# Nanobody changes at a strand of a Rhodohalobacter DUF1499 protein

The starting design is a nanobody (VHH) that lays its third binding loop, CDR3, alongside a strand of its target, a DUF1499 domain-containing protein from Rhodohalobacter. All structures and binding outcomes here come from computational prediction, not experiment.

Target sequence, possibly one domain of the protein: MALIFPLQGSRPSNFTSDADHHKQIEPCPDSPNCTLVSKTYSQETETLFPAVSDVLKNLDPYQLSLISDEHRIEAVFKIPLFGFKDDVHILVETKPSGSILHIRSASRVGHSDLGVNRRRVKQILDKIEATLNHSN

Starting design: QVQLVESGGGLVQAGGSLRLSCAASRSLTSNVGWGWYRQAPGKQRELVADISSDGRINYADSVKGRFTIARDNAKNTAYLQMNSLKPEDTAVYYCNAIDNGRIILILWGQGTQVTVSS

Folding the sequences together gives this model.
Amino acid sequence: MALIFPLQGSRPSNFTSDADHHKQIEPCPDSPNCTLVSKTYSQETETLFPAVSDVLKNLDPYQLSLISDEHRIEAVFKIPLFGFKDDVHILVETKPSGSILHIRSASRVGHSDLGVNRRRVKQILDKIEATLNHSN
Amino acid sequence: QVQLVESGGGLVQAGGSLRLSCAASRSLTSNVGWGWYRQAPGKQRELVADISSDGRINYADSVKGRFTIARDNAKNTAYLQMNSLKPEDTAVYYCNAIDNGRIILILWGQGTQVTVSS
């Protein structure tokens, strides 16, 4: 059973030195237009990360960067109304007996996102789990 | 982040020519493929031309013989030469790049308007 950590405005669990800053996900500010979720998986990183990558590709983002060596994904989505952009940052953290998925989705401007970022994170999580169920 | 910036769009009379450029803000690898797409109001985005990383080129039937895609990988740039323009070529033109390097990048430009008047 996968567990969801209640992360609201918190940092990734592996905060480290300046040399490792590129492997961190920035916490959300106290604003409704940012969502950060962490979820534990029994699957190993080498199984989870390709599934996450495929989900992000199939969502057809405006920009996508797959940084496989770091198990990290950066994506930009364009909102149809007014061309606003939302940033998604994903990190898969390796654990001794599985992995942890971190997803941050945040709007670049404004205070209210009408729930778009929260819905996007849920959509991504649902699609990942569907993908993992079909593979095993 | 790497951005794609289109330029060269504008207003032109039927029968005229335009050359679109698309430049990446940082270096891409030799494994990059480029595409040009267009979207007219109320229509779906459609492929106009692409050039794969190995140099294979495809054109939409509606533009064959009139449009030419080219690239200059040393300048991280793709081009679309548009000749014999018709009013039905009026659309926003988008550049796409897929770089299958060590870091995989899938990039879209913001678009440039092309308007062909009768």

Numbering is sequential along each chain and follows no antibody scheme. The binder's Ile104, Ile106 and Trp108 make backbone-to-backbone hydrogen bonds with the target's Leu66, Leu64 and Tyr62, respectively, and pack against those same residues. Alternating with them, binder Ile103, Leu105 and Leu107 rest on target Ile67, Ser65 and Gln63. Salt bridges flank this stretch, joining binder Arg102 to target Asp69 and binder framework Arg45 to target Asp60. The backbone of binder Val2 also hydrogen-bonds to target Gln63.

## I103W and L105I

With I103W and L105I, predicted binding is far weaker than for the starting design. The original side chains lie on target Ile67 and Ser65, but the mutant cannot be placed reliably. The bulky indole or the extra branching near the backbone may fit poorly there.

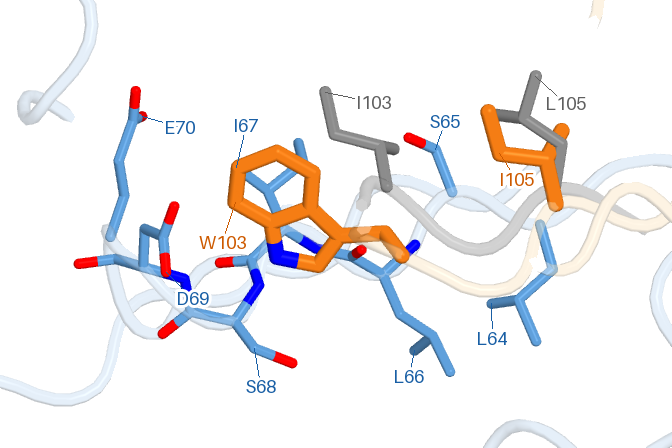
I103W and L105I overlaid on the earlier pose near target Ser65 and Ile67, with old side chains gray, new ones orange and target residues blue. Each close-up shows one of several predicted models, with close polar atoms joined by dashes; a bond that most other predictions lack is treated as absent in the text.

## I103V, I104V and L107Y

Combining I103V, I104V and L107Y is predicted to impair binding severely. The valines shorten the side chains that meet target Ile67 and Leu66, while tyrosine brings a ring to the position over target Gln63. No dependable pose emerges to show which change matters.

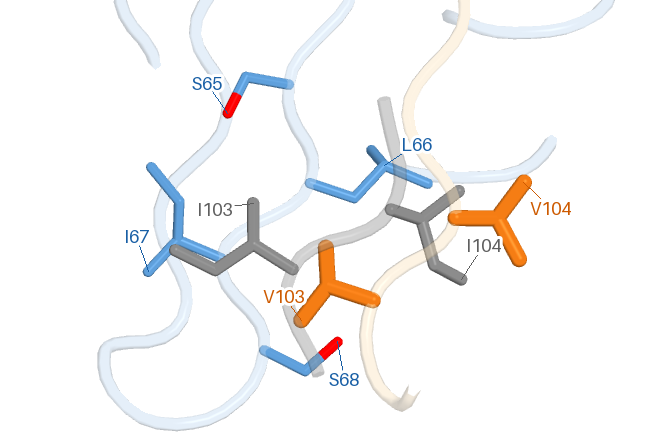
I103V and I104V overlaid on the earlier pose beside target Leu66 and Ile67.

## I103E

On its own, I103E is predicted to be very harmful. Isoleucine gives target Ile67 a hydrophobic partner, whereas the glutamate mutant has no well-defined position on the target. A carboxylate is probably a poor substitute in this nonpolar contact.

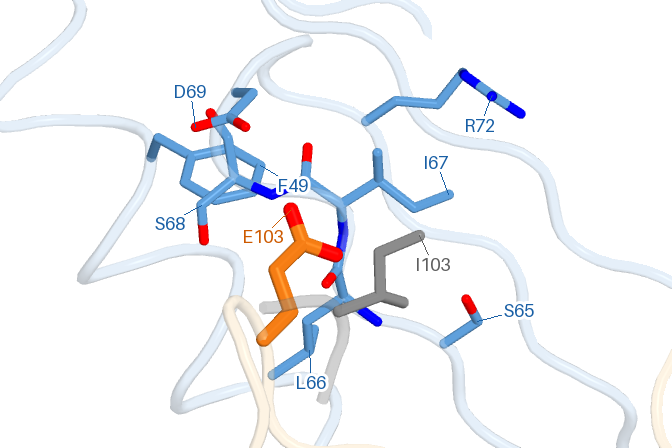
I103E overlaid on the earlier pose with target Ile67, Asp69 and Arg72.

## R102K, I104R and I106T

The modelled interface deteriorates sharply with R102K, I104R and I106T, and the new contacts are uncertain. Lysine keeps the charge that pairs with target Asp69, but the other changes put charged or polar groups where isoleucines meet target Leu66 and Leu64. Lost hydrophobic packing is a plausible cause.

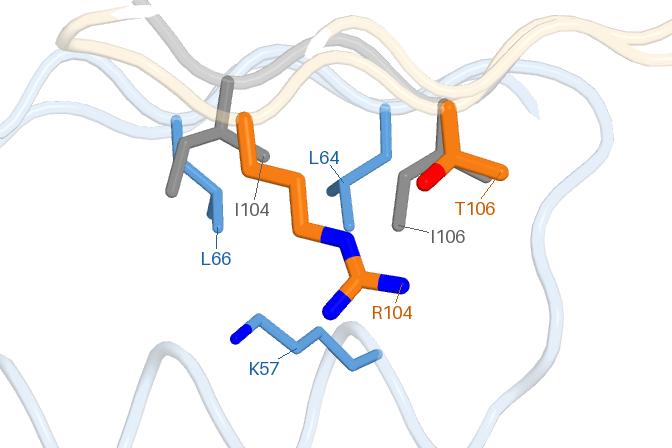
I104R and I106T overlaid on the earlier pose near target Leu64 and Leu66.

## I106F and L107F

The pair I106F and L107F is predicted to diminish binding greatly. Adjacent rings replace the aliphatic side chains on target Leu64 and Gln63, and the mutant finds no convincing fit. Either ring, or the combination, could be responsible.

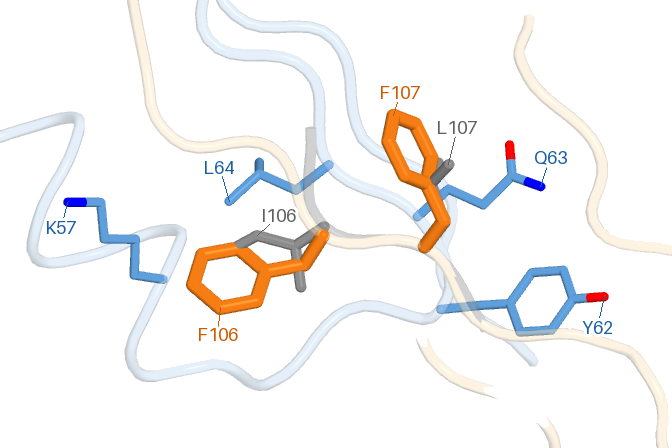
I106F and L107F overlaid on the earlier pose with target Lys57, Gln63 and Leu64.

## I104V, I106R and L107W

Predicted binding is much weaker for the mutant carrying I104V, I106R and L107W. These positions originally touch target Leu66, Leu64 and Gln63, and their new arrangement is unresolved. Arginine may suit the leucine surface poorly, or tryptophan may be too large for its site.

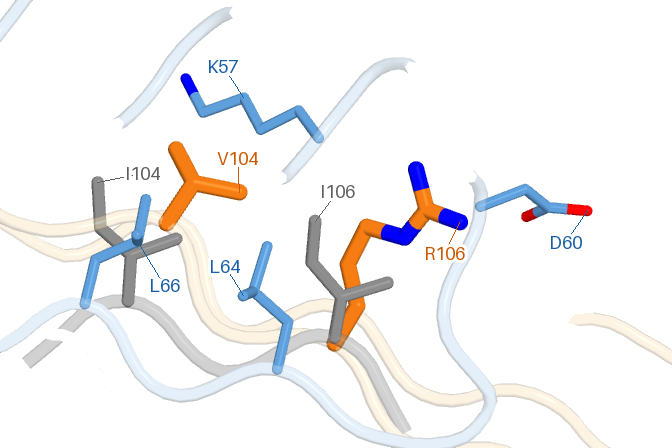
I104V and I106R overlaid on the earlier pose beside target Lys57, Leu64 and Leu66.

## I103V and L105Y

Together, I103V and L105Y are predicted to be highly harmful. Valine offers less surface to target Ile67, and tyrosine is bulkier than the leucine on target Ser65. Either could disturb the pairing, though the pose is too uncertain to tell.

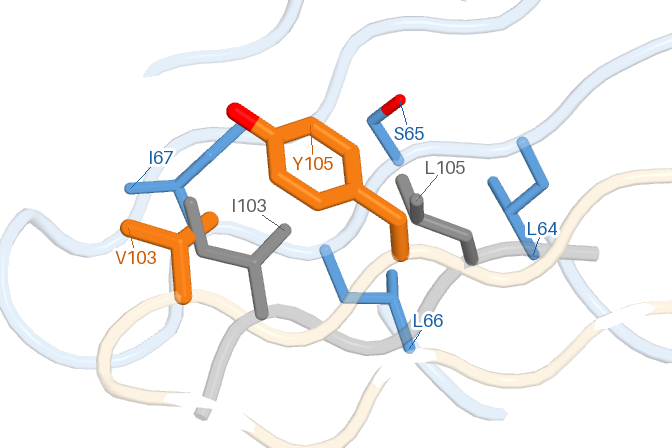
I103V and L105Y with target Ser65 and Ile67.

## R102E, I103G and L105F

The changes R102E, I103G and L105F are predicted to impair binding heavily. They reverse the charge facing target Asp69, remove the side chain on target Ile67 and enlarge the one on target Ser65. Repulsion and a more flexible backbone could explain why no clear pose remains.

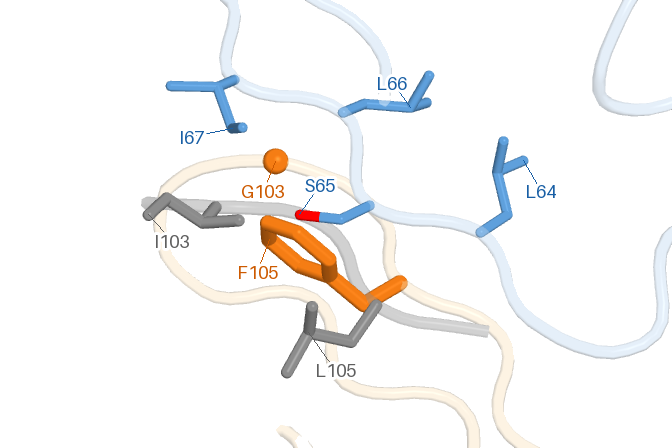
I103G and L105F overlaid on the earlier pose near target Ser65 and Ile67.

## R102A and I106V

With R102A and I106V, the modelled interface deteriorates greatly. Alanine cannot form the salt bridge to target Asp69, and valine has less reach toward target Leu64. Both losses may contribute, but the mutant's contacts cannot be assigned.

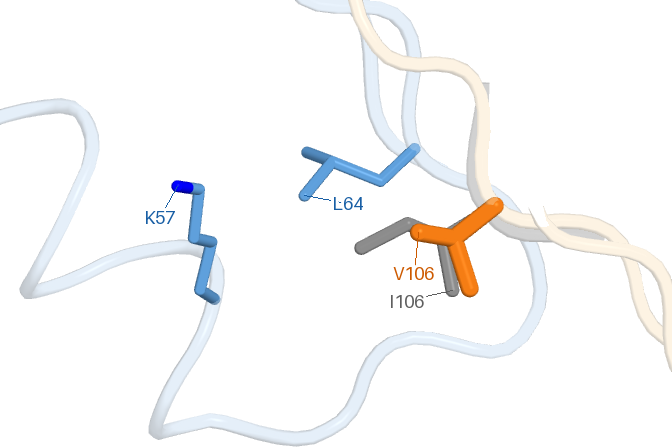
I106V overlaid on the earlier pose beside target Lys57 and Leu64.

## S30D

S30D, in the binder's CDR1, makes predicted binding far weaker. The serine has no consistent contact with the target, yet the aspartate mutant lacks a reliable pose. Contacts do not explain this. The starting pose may simply be easy to upset, which argues for caution in interpreting the preceding losses.

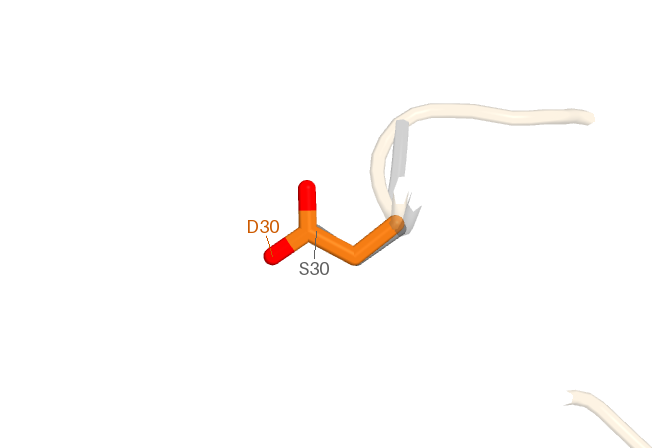
S30D overlaid on the earlier pose, with no target residue near enough to draw.

## I104V

I104V alone is predicted to improve binding over the starting design, and this mutant becomes the best design so far. Valine keeps both the backbone hydrogen bond and the packing with target Leu66. Like isoleucine, it is beta-branched and suits a strand, but the unchanged contacts leave the gain unexplained. The earlier losses involving I104V probably reflect the changes that accompanied it.

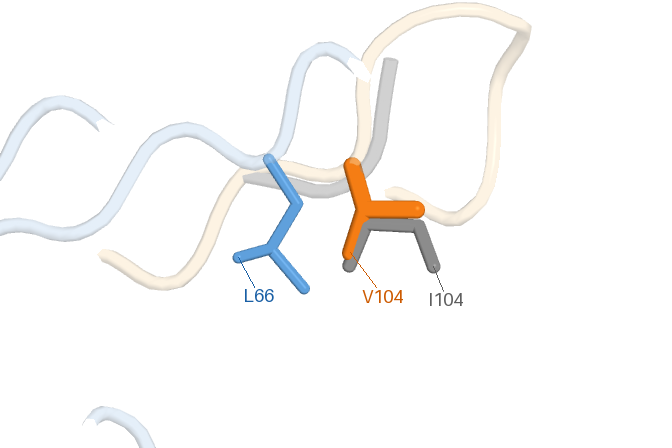
I104V beside target Leu66.

## V104I and I106T

Against the Val104 design, V104I and I106T are predicted to diminish binding sharply, so neither is kept. The contacts with target Leu66 and Leu64 can no longer be traced. Because this mutant amounts to the starting design plus I106T, the loss of a clear pose points to threonine, perhaps too small or polar for target Leu64.

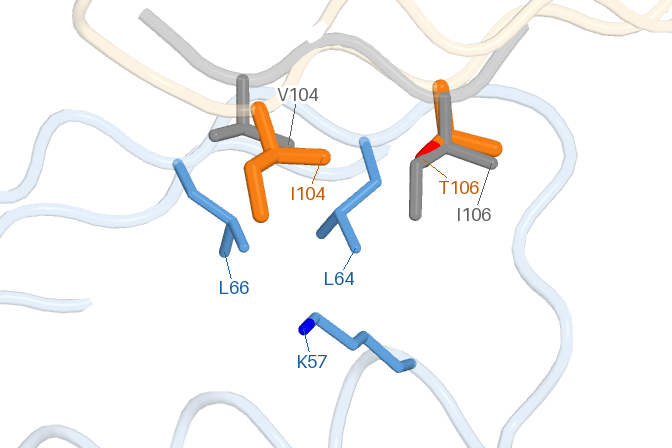
V104I and I106T overlaid on the earlier pose with target Leu64 and Leu66.

## G33S, V104I and I106F

G33S, V104I and I106F are predicted to boost binding over the Val104 design, and all three carry forward. Binder Phe106 retains the backbone bond and packing with target Leu64, and also reaches target Lys57 and Leu66. Binder Ile104 keeps its contacts with target Leu66, while position 33 in CDR1 has no steady contact before or after. Target Asp60 loses its salt bridge with binder Arg45 and gains a hydrogen bond from binder Trp108.

The ring's wider coverage of the leucines, and perhaps of the lysine's hydrocarbon stem, is a plausible source of the gain, although G33S may contribute. The earlier loss with I106F could therefore reflect L107F or the absence of G33S.

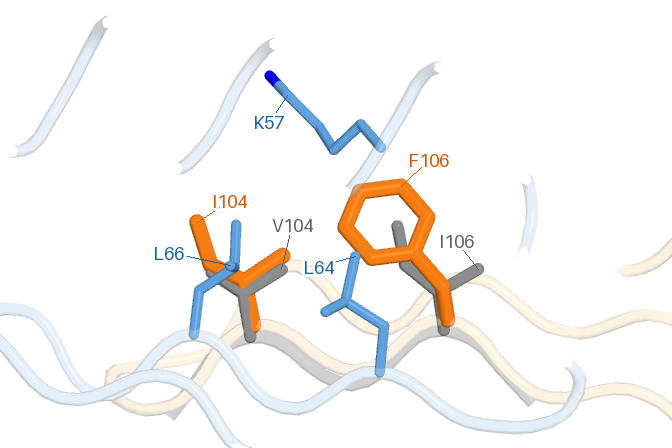
V104I and I106F with target Lys57, Leu64 and Leu66.

## I103M, I104R and L107G

Adding I103M, I104R and L107G to the best design so far is predicted to be very harmful, and the changes are dropped. Packing on target Ile67, Leu66 and Gln63 gives way to an uncertain placement. Losing two beta-branched residues and introducing glycine may loosen the binder's strand, and arginine puts a charge beside a target leucine.

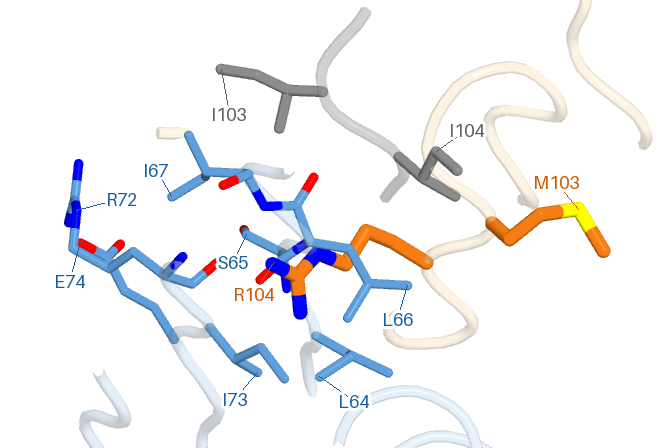
I103M and I104R overlaid on the earlier pose near target Leu66 and Ile67.

## I98Q and I104T

The modelled interface improves when I98Q and I104T are made in the Phe106 design, and both are kept. Binder Thr104 preserves the backbone bond and packing with target Leu66, possibly because it shares isoleucine's beta-branching. Binder position 98, in CDR3, has no lasting target contact with either side chain. The contacts do not account for the gain, and neither change can be credited alone.

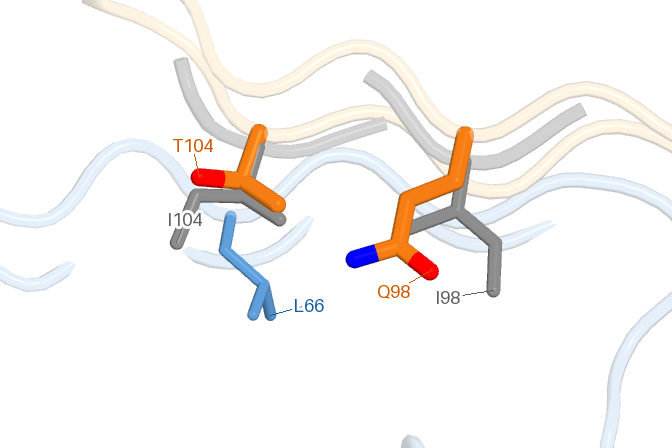
I98Q and I104T with target Leu66.

## G33S, I98Q, I104T and I106F together

The best design overall carries G33S, I98Q, I104T and I106F. Its predicted binding is far stronger than that of the starting design, and its interface is modelled with confidence. The original backbone pairing persists. Beyond the gains already described, binder Ile103 also touches target Ser65, binder Trp108 rests against target Asp60, and binder Gln110 meets target Tyr62.

Final design: QVQLVESGGGLVQAGGSLRLSCAASRSLTSNVSWGWYRQAPGKQRELVADISSDGRINYADSVKGRFTIARDNAKNTAYLQMNSLKPEDTAVYYCNAQDNGRITLFLWGQGTQVTVSS

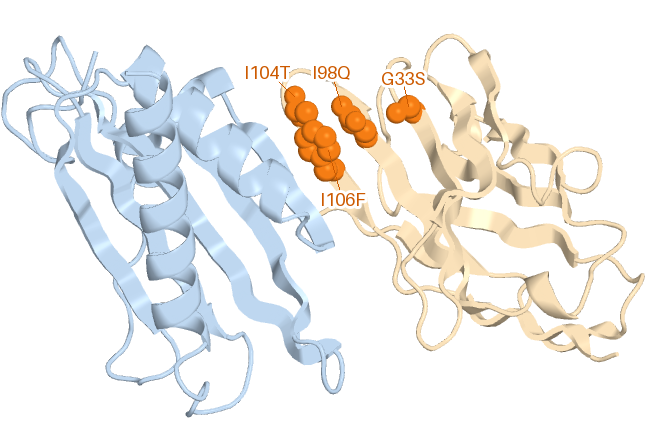
The whole final complex, with the target pale blue, the binder pale orange and the side chains of G33S, I98Q, I104T and I106F as orange spheres.

The predictions favor a binder whose positions 104, 106 and 108 pair through the backbone with target Leu66, Leu64 and Tyr62. Binder position 104 suits a beta-branched residue, which can be as small as valine or as polar as threonine. Position 106 suits a large hydrophobic side chain, with phenylalanine covering target Lys57, Leu64 and Leu66. Every improved design also keeps binder Trp108 on target Tyr62, Arg102 opposite target Asp69, and aliphatic Ile103, Leu105 and Leu107 over target Ile67, Ser65 and Gln63.

The clearest things to avoid in the binder are glutamate at 103, threonine at 106 and, for unexplained reasons, aspartate at 30. The predictions also disfavor arginine at 104 or 106, aromatic rings at 103, 105 or 107, and replacement of Arg102, though that evidence comes only from combined changes.